Researcher: An aspartate in a strand of the target, a bacterial SMI1/KNR4 family protein, offers a polar contact amid hydrophobic side chains. The binder is a nanobody, and numbering runs sequentially along each chain, without an antibody scheme.

The target sequence is: MEQLLTKTEMPEWFSYPREFLRIVEQNLLNFDPWIILEGERLRVRFGGLKKRYPNRNIIPFACREDNDDVACWDKNSRHQVIIIHDFASEGYEYVGKFDSFWDWLRTALEATIEYNE

The starting nanobody is: QVQLVESGGALVQPGGSLRLSCAASGFVFRIYPMRWYRQAPGKEREWVAYISYGIGYPSYEDSVKGRFTISRDDARNTVYLQMNSLKPEDTAVYYCAKVLSYIPDDPYASWGQGTQVTVSS

Structure prediction before any mutation:
Amino acid sequence: MEQLLTKTEMPEWFSYPREFLRIVEQNLLNFDPWIILEGERLRVRFGGLKKRYPNRNIIPFACREDNDDVACWDKNSRHQVIIIHDFASEGYEYVGKFDSFWDWLRTALEATIEYNE
Amino acid sequence: QVQLVESGGALVQPGGSLRLSCAASGFVFRIYPMRWYRQAPGKEREWVAYISYGIGYPSYEDSVKGRFTISRDDARNTVYLQMNSLKPEDTAVYYCAKVLSYIPDDPYASWGQGTQVTVSS
Repeated sequence: MEQLLTKTEMPEWFSYPREFLRIVEQNLLNFDPWIILEGERLRVRFGGLKKRYPNRNIIPFACREDNDDVACWDKNSRHQVIIIHDFASEGYEYVGKFDSFWDWLRTALEATIEYNE
Repeated sequence: QVQLVESGGALVQPGGSLRLSCAASGFVFRIYPMRWYRQAPGKEREWVAYISYGIGYPSYEDSVKGRFTISRDDARNTVYLQMNSLKPEDTAVYYCAKVLSYIPDDPYASWGQGTQVTVSS
């Protein structure tokens, strides 16, 4: 099973950001409580989000290990990251936003430091 | 253990302003949305303001829109409520809460002890 979504699995509007691919290539995958989604977990979460939020066009890339938050790219704001509290009732799932993958990563790293203090 | 400590409540005249603060500890503040609630004597606790994490997108109960501003400082683990144009109807104990989602009646909210705001001449 491929680590990330393949071209046939991803929608036509989406391509992985270069900066994300660089982090994955460096094997920087765990920012506890955030973890980068890979393989089967990525595909199960992607499929689940499409079913639960059919009016959203989002691609998940990380999830929280301590709750149901998922970090996603959004078709309508491709450079931004949105945070979805998965399994929330439709209309109540949006809980966070970042202007870029780097801004999300900076926050994820600070959270890792604080989580382990 | 989650701790939320509200401060800044005071007695003020109608039309006055106050800034409430909520110091958070015992959890990773920067990755949780936060909410202010209030409870007036003899009334149910009601939501006041909500802020998501990251960019910190706010939303407000209708009666406070345009007068109250919620904000957060992730470096100081603190959420704020700036209250302007205060009215006697704003008199209540104000509570800060760690929440999981946007839903106003989140049953999983963690609560502080509250700070008293009194608006009276």

How do they meet?

Modeller: Each effect described here rests on a computed assessment of the interface, so structures and outcomes alike are predictions, not measurements. That aspartate, target D69, hydrogen-bonds to binder Y53 in CDR2, which lies along the target strand from V95 to F98. CDR1 reaches target R64 and the helical surface from T107 to Y115, while CDR3 touches target H85 and Y92.

Researcher: With that nanobody as the parent sequence, what does the change Y53S do?

Modeller: Predicted binding is reduced. Besides bonding to D69, the tyrosine rests against target I83, V95 and F98, and its backbone pairs with V95 and K97. The variant has no reliable pose, but serine is probably too short to place its hydroxyl as tyrosine does.

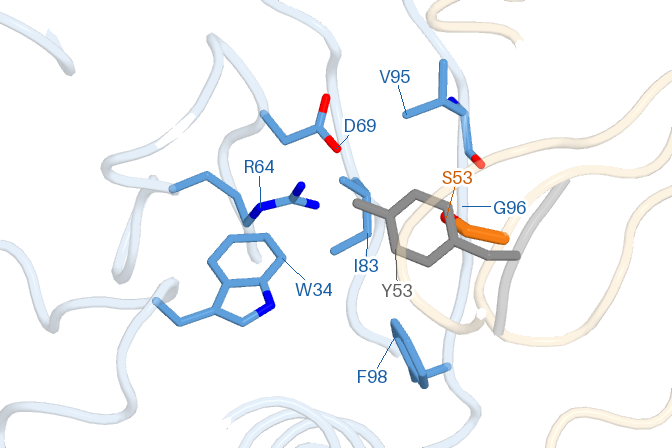
Y53S is overlaid on the parent pose, with the old side chain gray, the new one orange and target residues, including D69, I83 and F98, blue. The close-ups each come from a single predicted structure, whose polar contacts are dashed; some don't hold up in repeat predictions, and the text doesn't count them.

Researcher: And Y53E?

Modeller: There is a large predicted loss. No dependable pose emerges, though glutamate would plausibly put a negative charge beside target D69 while giving up the ring's hydrophobic packing.

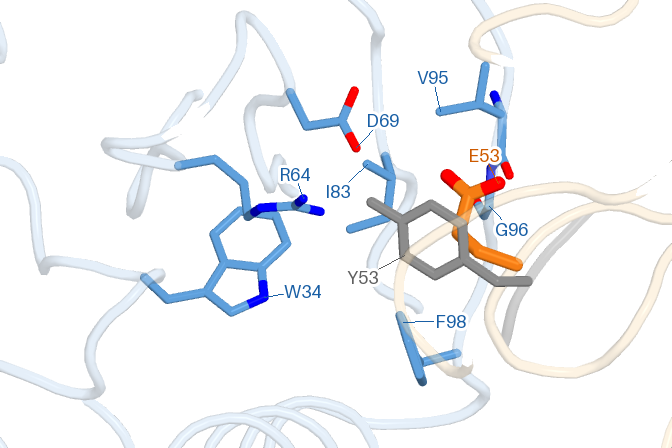
Y53E is laid onto the parent pose near target R64, D69 and I83.

Researcher: What about Y50H, also in CDR2?

Modeller: The modelled interaction gets much weaker. Binder Y50 only grazes target Y94 and V95, and the histidine variant cannot be placed with confidence, so the contacts do not explain a loss this large.

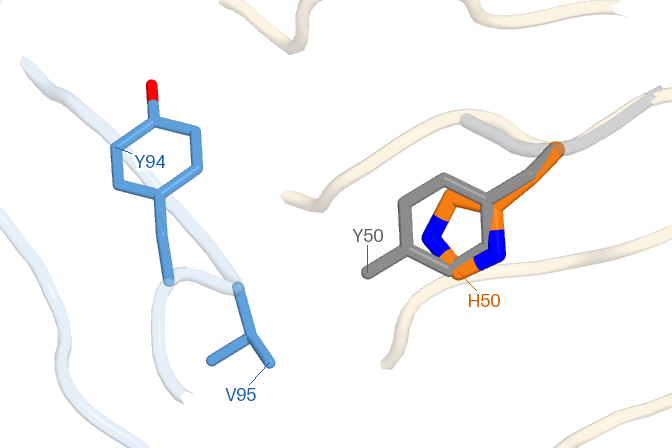
Y50H is superimposed on the parent pose beside target Y94 and V95.

Researcher: How do G54I and Y102L fare together?

Modeller: They are predicted to weaken binding greatly. Binder G54 brushes target K97 and F98, while Y102 leans on target Y92. The new pose is uncertain. Isoleucine might crowd the CDR2 turn, but either change could be responsible.

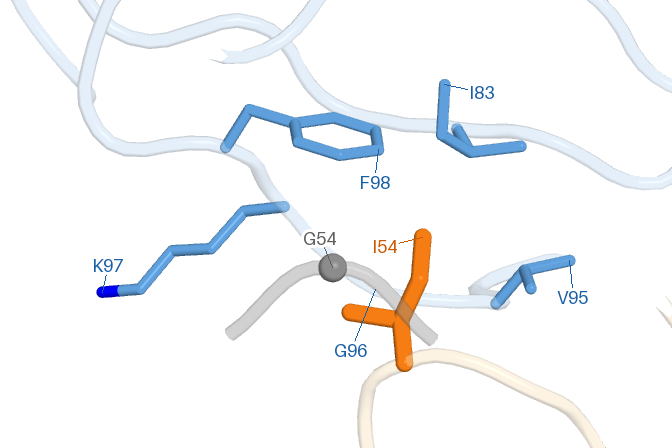
G54I is shown with target G96, K97 and F98.

Researcher: What happens with Y53I?

Modeller: Predicted binding is sharply reduced, with no trustworthy pose. Isoleucine is hydrophobic but lacks both the ring and a hydroxyl for target D69, suggesting that hydrophobicity alone is insufficient here.

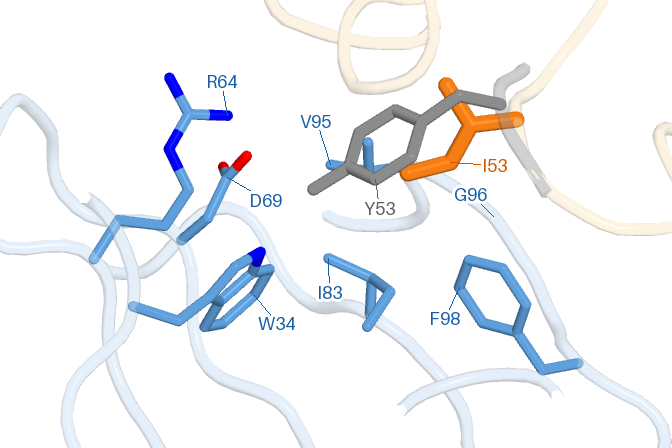
Y53I appears among target D69, I83, V95 and F98.

Researcher: And I31L with S101G?

Modeller: This step gives a predicted loss. Binder I31 nestles against target P33, R64 and A111, with a backbone hydrogen bond to R64, and binder S101 touches target H85. Leucine alters the branching and glycine removes a side chain, but the variant's contacts are unresolved and the two effects cannot be separated.

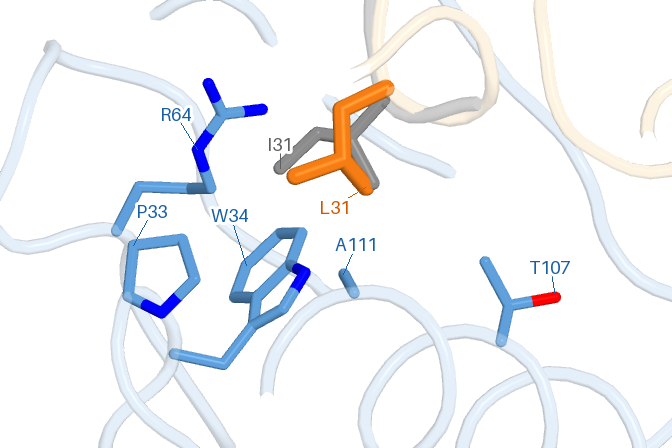
I31L is shown beside target P33, R64 and A111.

Researcher: What does I55G do?

Modeller: It makes the modelled interaction far weaker. Binder I55 pairs its backbone with target K97 and lies against K97, F98 and D99. No clear pose is found with glycine, which would remove side-chain packing and may loosen the paired backbone.

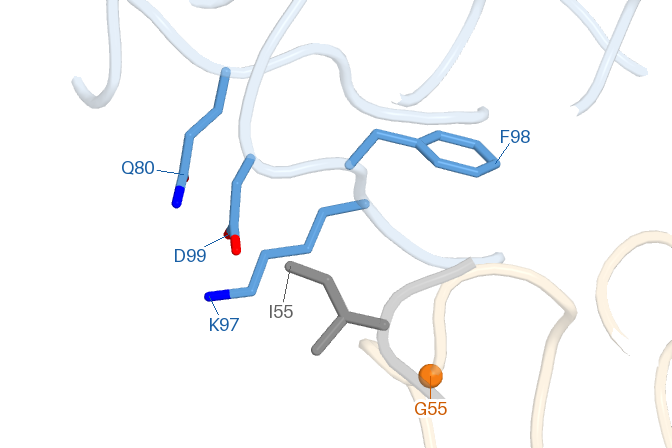
I55G is drawn with target K97, F98 and D99.

Researcher: How about Y57R?

Modeller: A large predicted loss follows. The parent's tyrosine sits against target Y94. Arginine's placement is uncertain, but it may be repelled by the nearby positive charge of target K97.

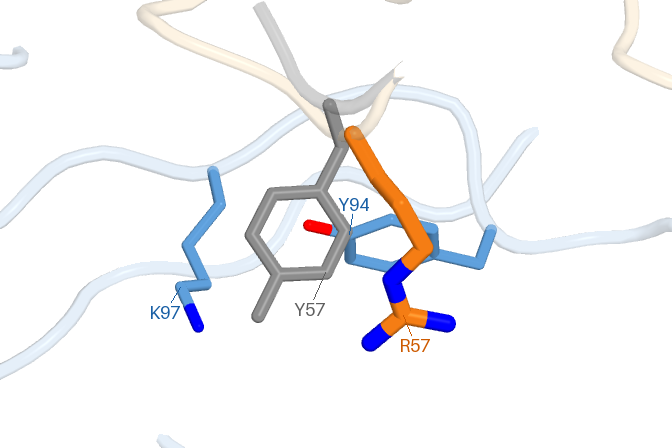
Y57R is overlaid on the parent pose near target Y94 and K97.

Researcher: What comes of Y53F?

Modeller: Predicted binding is greatly reduced, again without a reliable pose. Phenylalanine keeps the ring and removes only the hydroxyl, which points to the hydrogen bond with target D69 as an important part of tyrosine's contribution.

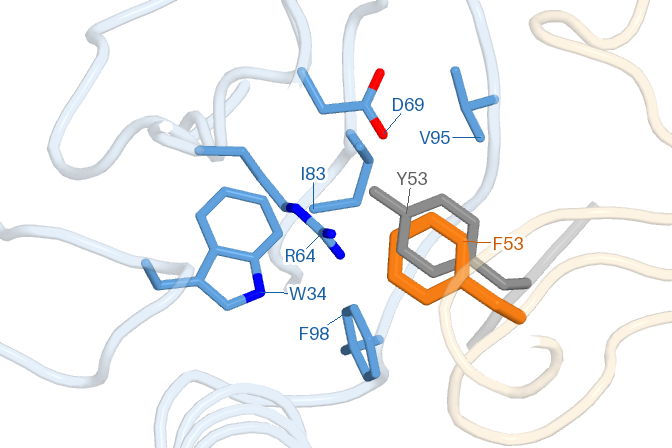
Y53F is shown among target D69, I83, V95 and F98.

Researcher: And S52T?

Modeller: Predicted binding is improved, and this variant becomes the parent sequence. Serine touches only target V95, whereas threonine, with an extra methyl group, reaches Y94, V95 and G96. Elsewhere, binder P33 now meets target V95, binder Y50 hydrogen-bonds to the backbone of target Y94, and binder Y102 pairs backbones with target Y92. All three loops seem to settle more closely.

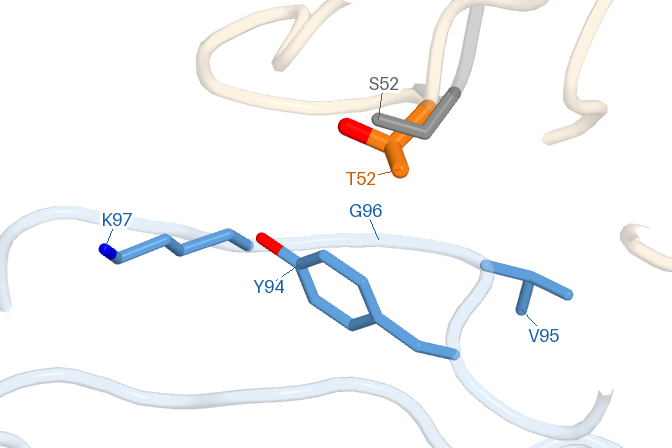
S52T appears beside target Y94, V95 and G96.

Researcher: What does Y53V do in this background?

Modeller: The modelled interaction gets much weaker. Here the tyrosine also touches target W34 and G96. Valine yields no dependable pose, and presumably can neither fill that space nor bond to target D69.

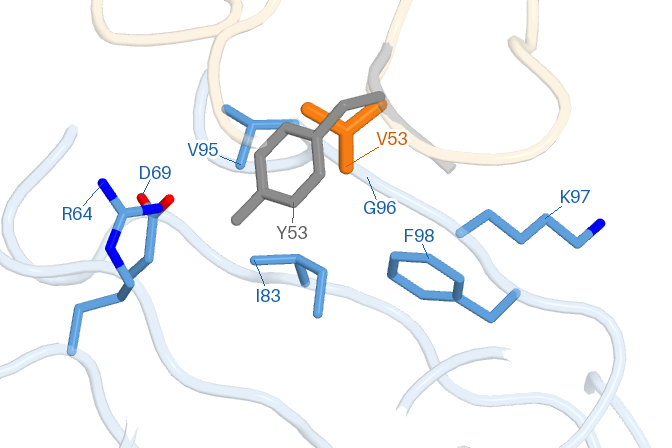
Y53V is laid onto the parent pose near target D69, I83 and F98.

Researcher: What about V28T with T52A?

Modeller: The pair brings a large predicted loss. Binder V28 lies against target A111, E114 and Y115, and the more polar threonine loses Y115. Alanine at binder position 52 keeps target Y94 and V95 but loses G96. The contact between binder Y53 and target W34 also goes, as does the backbone bond between binder Y102 and target Y92. This step cannot divide the blame between the changes.

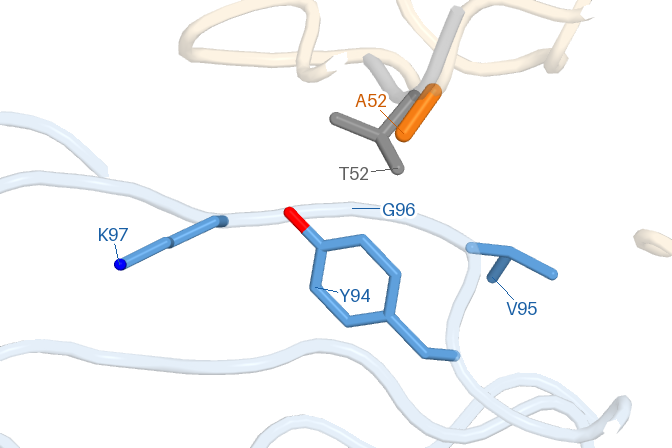
T52A is drawn with target Y94, V95 and G96.

Researcher: And T52A with Y57D?

Modeller: This pair brings a large predicted gain, and both changes enter the parent sequence. Alanine again gives up target G96. At binder position 57, packing against target Y94 gives way to a backbone hydrogen bond with it and a salt bridge to target K97. Charge pairing is a plausible reason, and fits the loss with arginine there, although aspartate is not tested alone. Alanine at 52 is evidently compatible with a favorable prediction, which casts suspicion on V28T in the previous step.

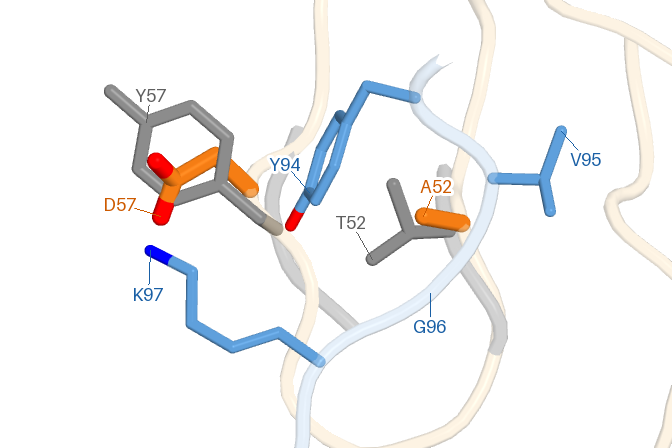
T52A and Y57D are shown along target Y94, V95, G96 and K97.

Researcher: How does V28W with D57Y compare?

Modeller: It is predicted to weaken binding substantially. Tryptophan touches target P33, D66, A111 and Y115 and hydrogen-bonds to the A111 backbone, but leaves E114. Binder I31 also picks up target P33. Meanwhile, the restored tyrosine only skims target Y94 and K97, without aspartate's hydrogen bond or salt bridge. Those losses may outweigh the added contacts, though the bulky tryptophan could carry its own cost.

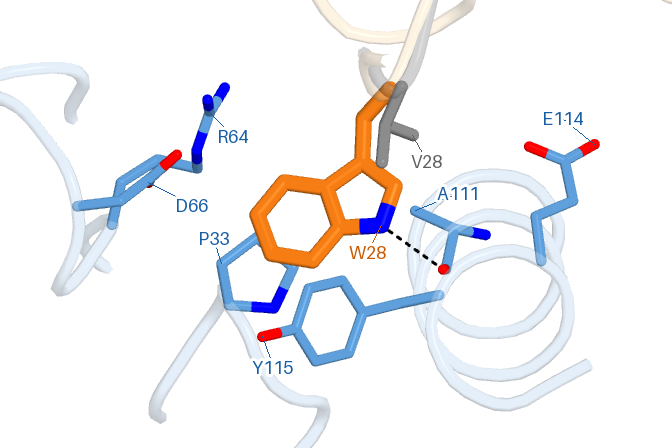
V28W appears among target P33, D66, A111 and Y115.

Researcher: What does L100T do in CDR3?

Modeller: Predicted binding is essentially unchanged, so the parent sequence keeps leucine. Both residues make a backbone hydrogen bond to target H85, which probably depends little on the side chain.

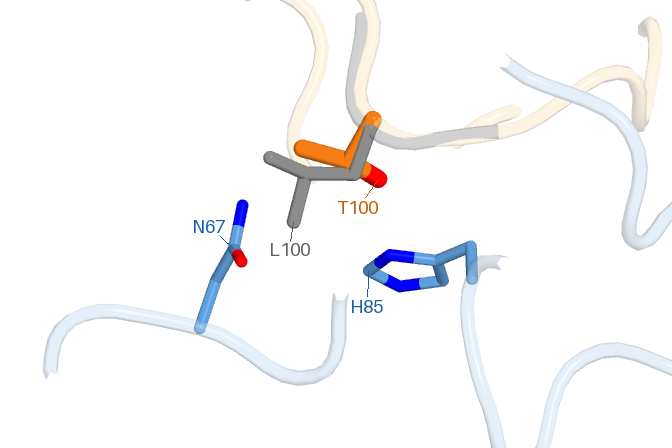
L100T is shown near target N67 and H85.

Researcher: And R30S with P33G, both in the binder's CDR1?

Modeller: The modelled interaction gets weaker. Arginine stretches across target T107, E110 and E114 and forms a salt bridge with E114, whereas serine scarcely reaches T107. Glycine loses proline's contact with target V95 and finds no lasting replacement. The hydrogen bonds from binder Y50 and Y102 to the target backbone disappear too. Lost charge pairing and a looser loop could both contribute.

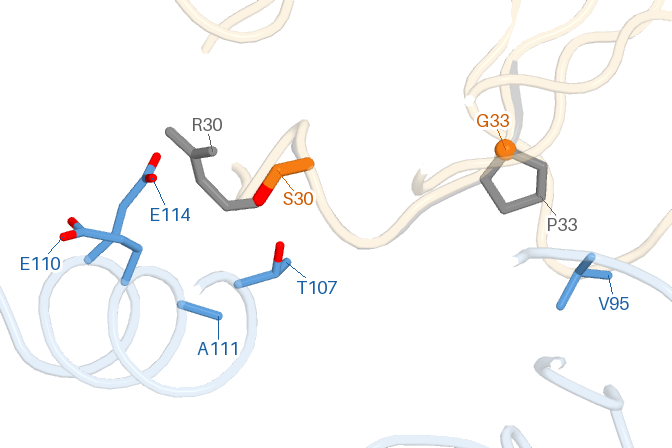
R30S and P33G are drawn with target V95, T107, E110 and E114.

Researcher: What about G56D?

Modeller: There is no appreciable predicted gain or loss, and glycine stays. It makes only glancing contact with target Y94 and K97, and aspartate has no steady partner, so this charge apparently misses the lysine that binder D57 engages. Binder A52 loses its contact with target V95 at no evident cost.

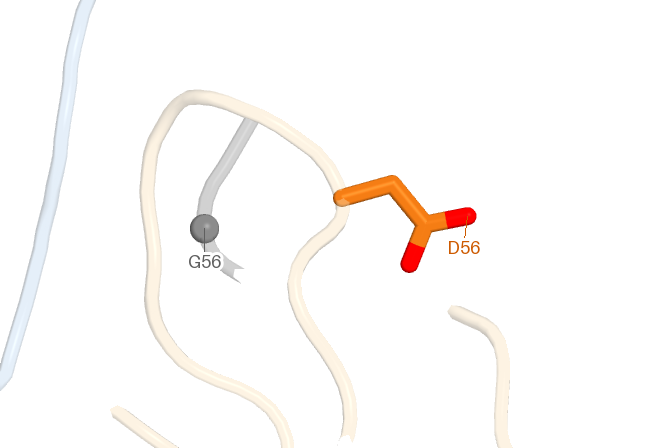
G56D is shown with the old binder laid onto the new pose and no target residue close enough to draw.

Researcher: And I55V?

Modeller: The modelled interaction stays about as strong, and the parent sequence keeps isoleucine. Valine loses target D99 but retains the backbone pairing with K97 and the packing against K97 and F98. Set beside the glycine result, this suggests that a branched side chain matters more than reaching D99.

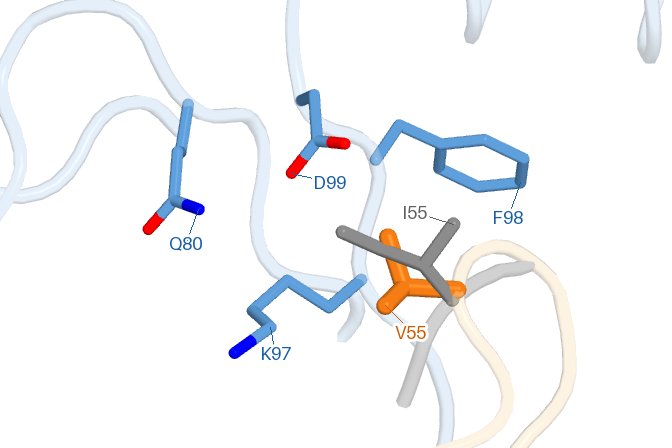
I55V appears beside target K97, F98 and D99.

Researcher: What happens with Y102G?

Modeller: It is predicted to strengthen binding and is carried forward. The tyrosine's packing against target Y92 disappears, while the backbone hydrogen bond to Y92 remains. Glycine may let CDR3 hold that bond with less strain, but the contacts alone do not explain the gain.

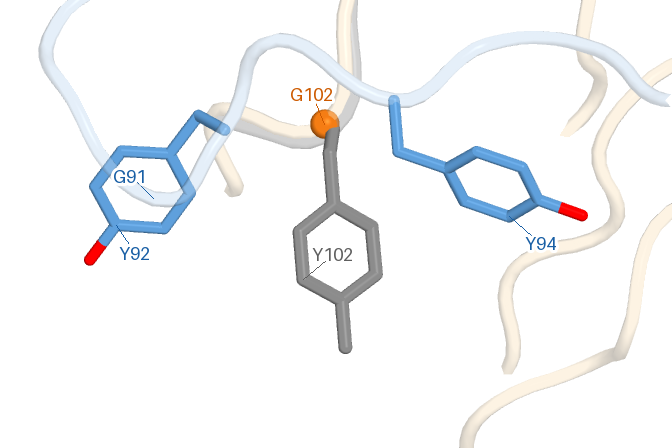
Y102G is shown with target G91, Y92 and Y94.

Researcher: Which variant ranks highest overall?

Modeller: The one differing from the start by S52A, Y57D and Y102G. Its predicted binding is greatly improved, and its interface is modelled with confidence.

Its sequence is: QVQLVESGGALVQPGGSLRLSCAASGFVFRIYPMRWYRQAPGKEREWVAYIAYGIGDPSYEDSVKGRFTISRDDARNTVYLQMNSLKPEDTAVYYCAKVLSGIPDDPYASWGQGTQVTVSS

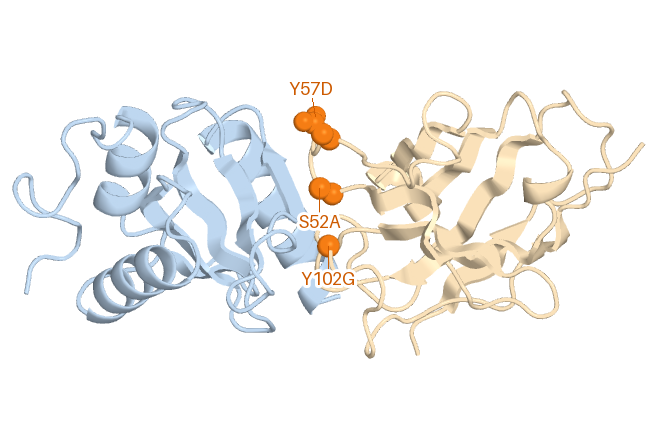
The whole complex shows the target in pale blue and the binder in pale orange, with side chains that differ from the start as orange spheres.

Researcher: So what does this target want from a binder?

Modeller: The predictions favor a CDR2 whose backbone pairs with target V95 and K97, with tyrosine at binder position 53 supplying both a ring for the hydrophobic patch and a hydroxyl for target D69. Around it, they favor binder Y50, a small residue at 52, isoleucine or valine at 55, and aspartate at 57 facing target K97. At 52, threonine outranks serine, while alanine is supported only alongside D57.

In CDR1, they favor keeping V28 and I31 for hydrophobic packing, R30 opposite target E114, and proline against target V95, though that evidence comes from paired changes. In CDR3, backbone bonds to target H85 and Y92 seem to matter more than the side chains at binder positions 100 and 102, with glycine preferred over tyrosine at 102. The predictions argue against replacing binder Y53, even with phenylalanine, and against histidine at 50, glycine at 55 or arginine at 57.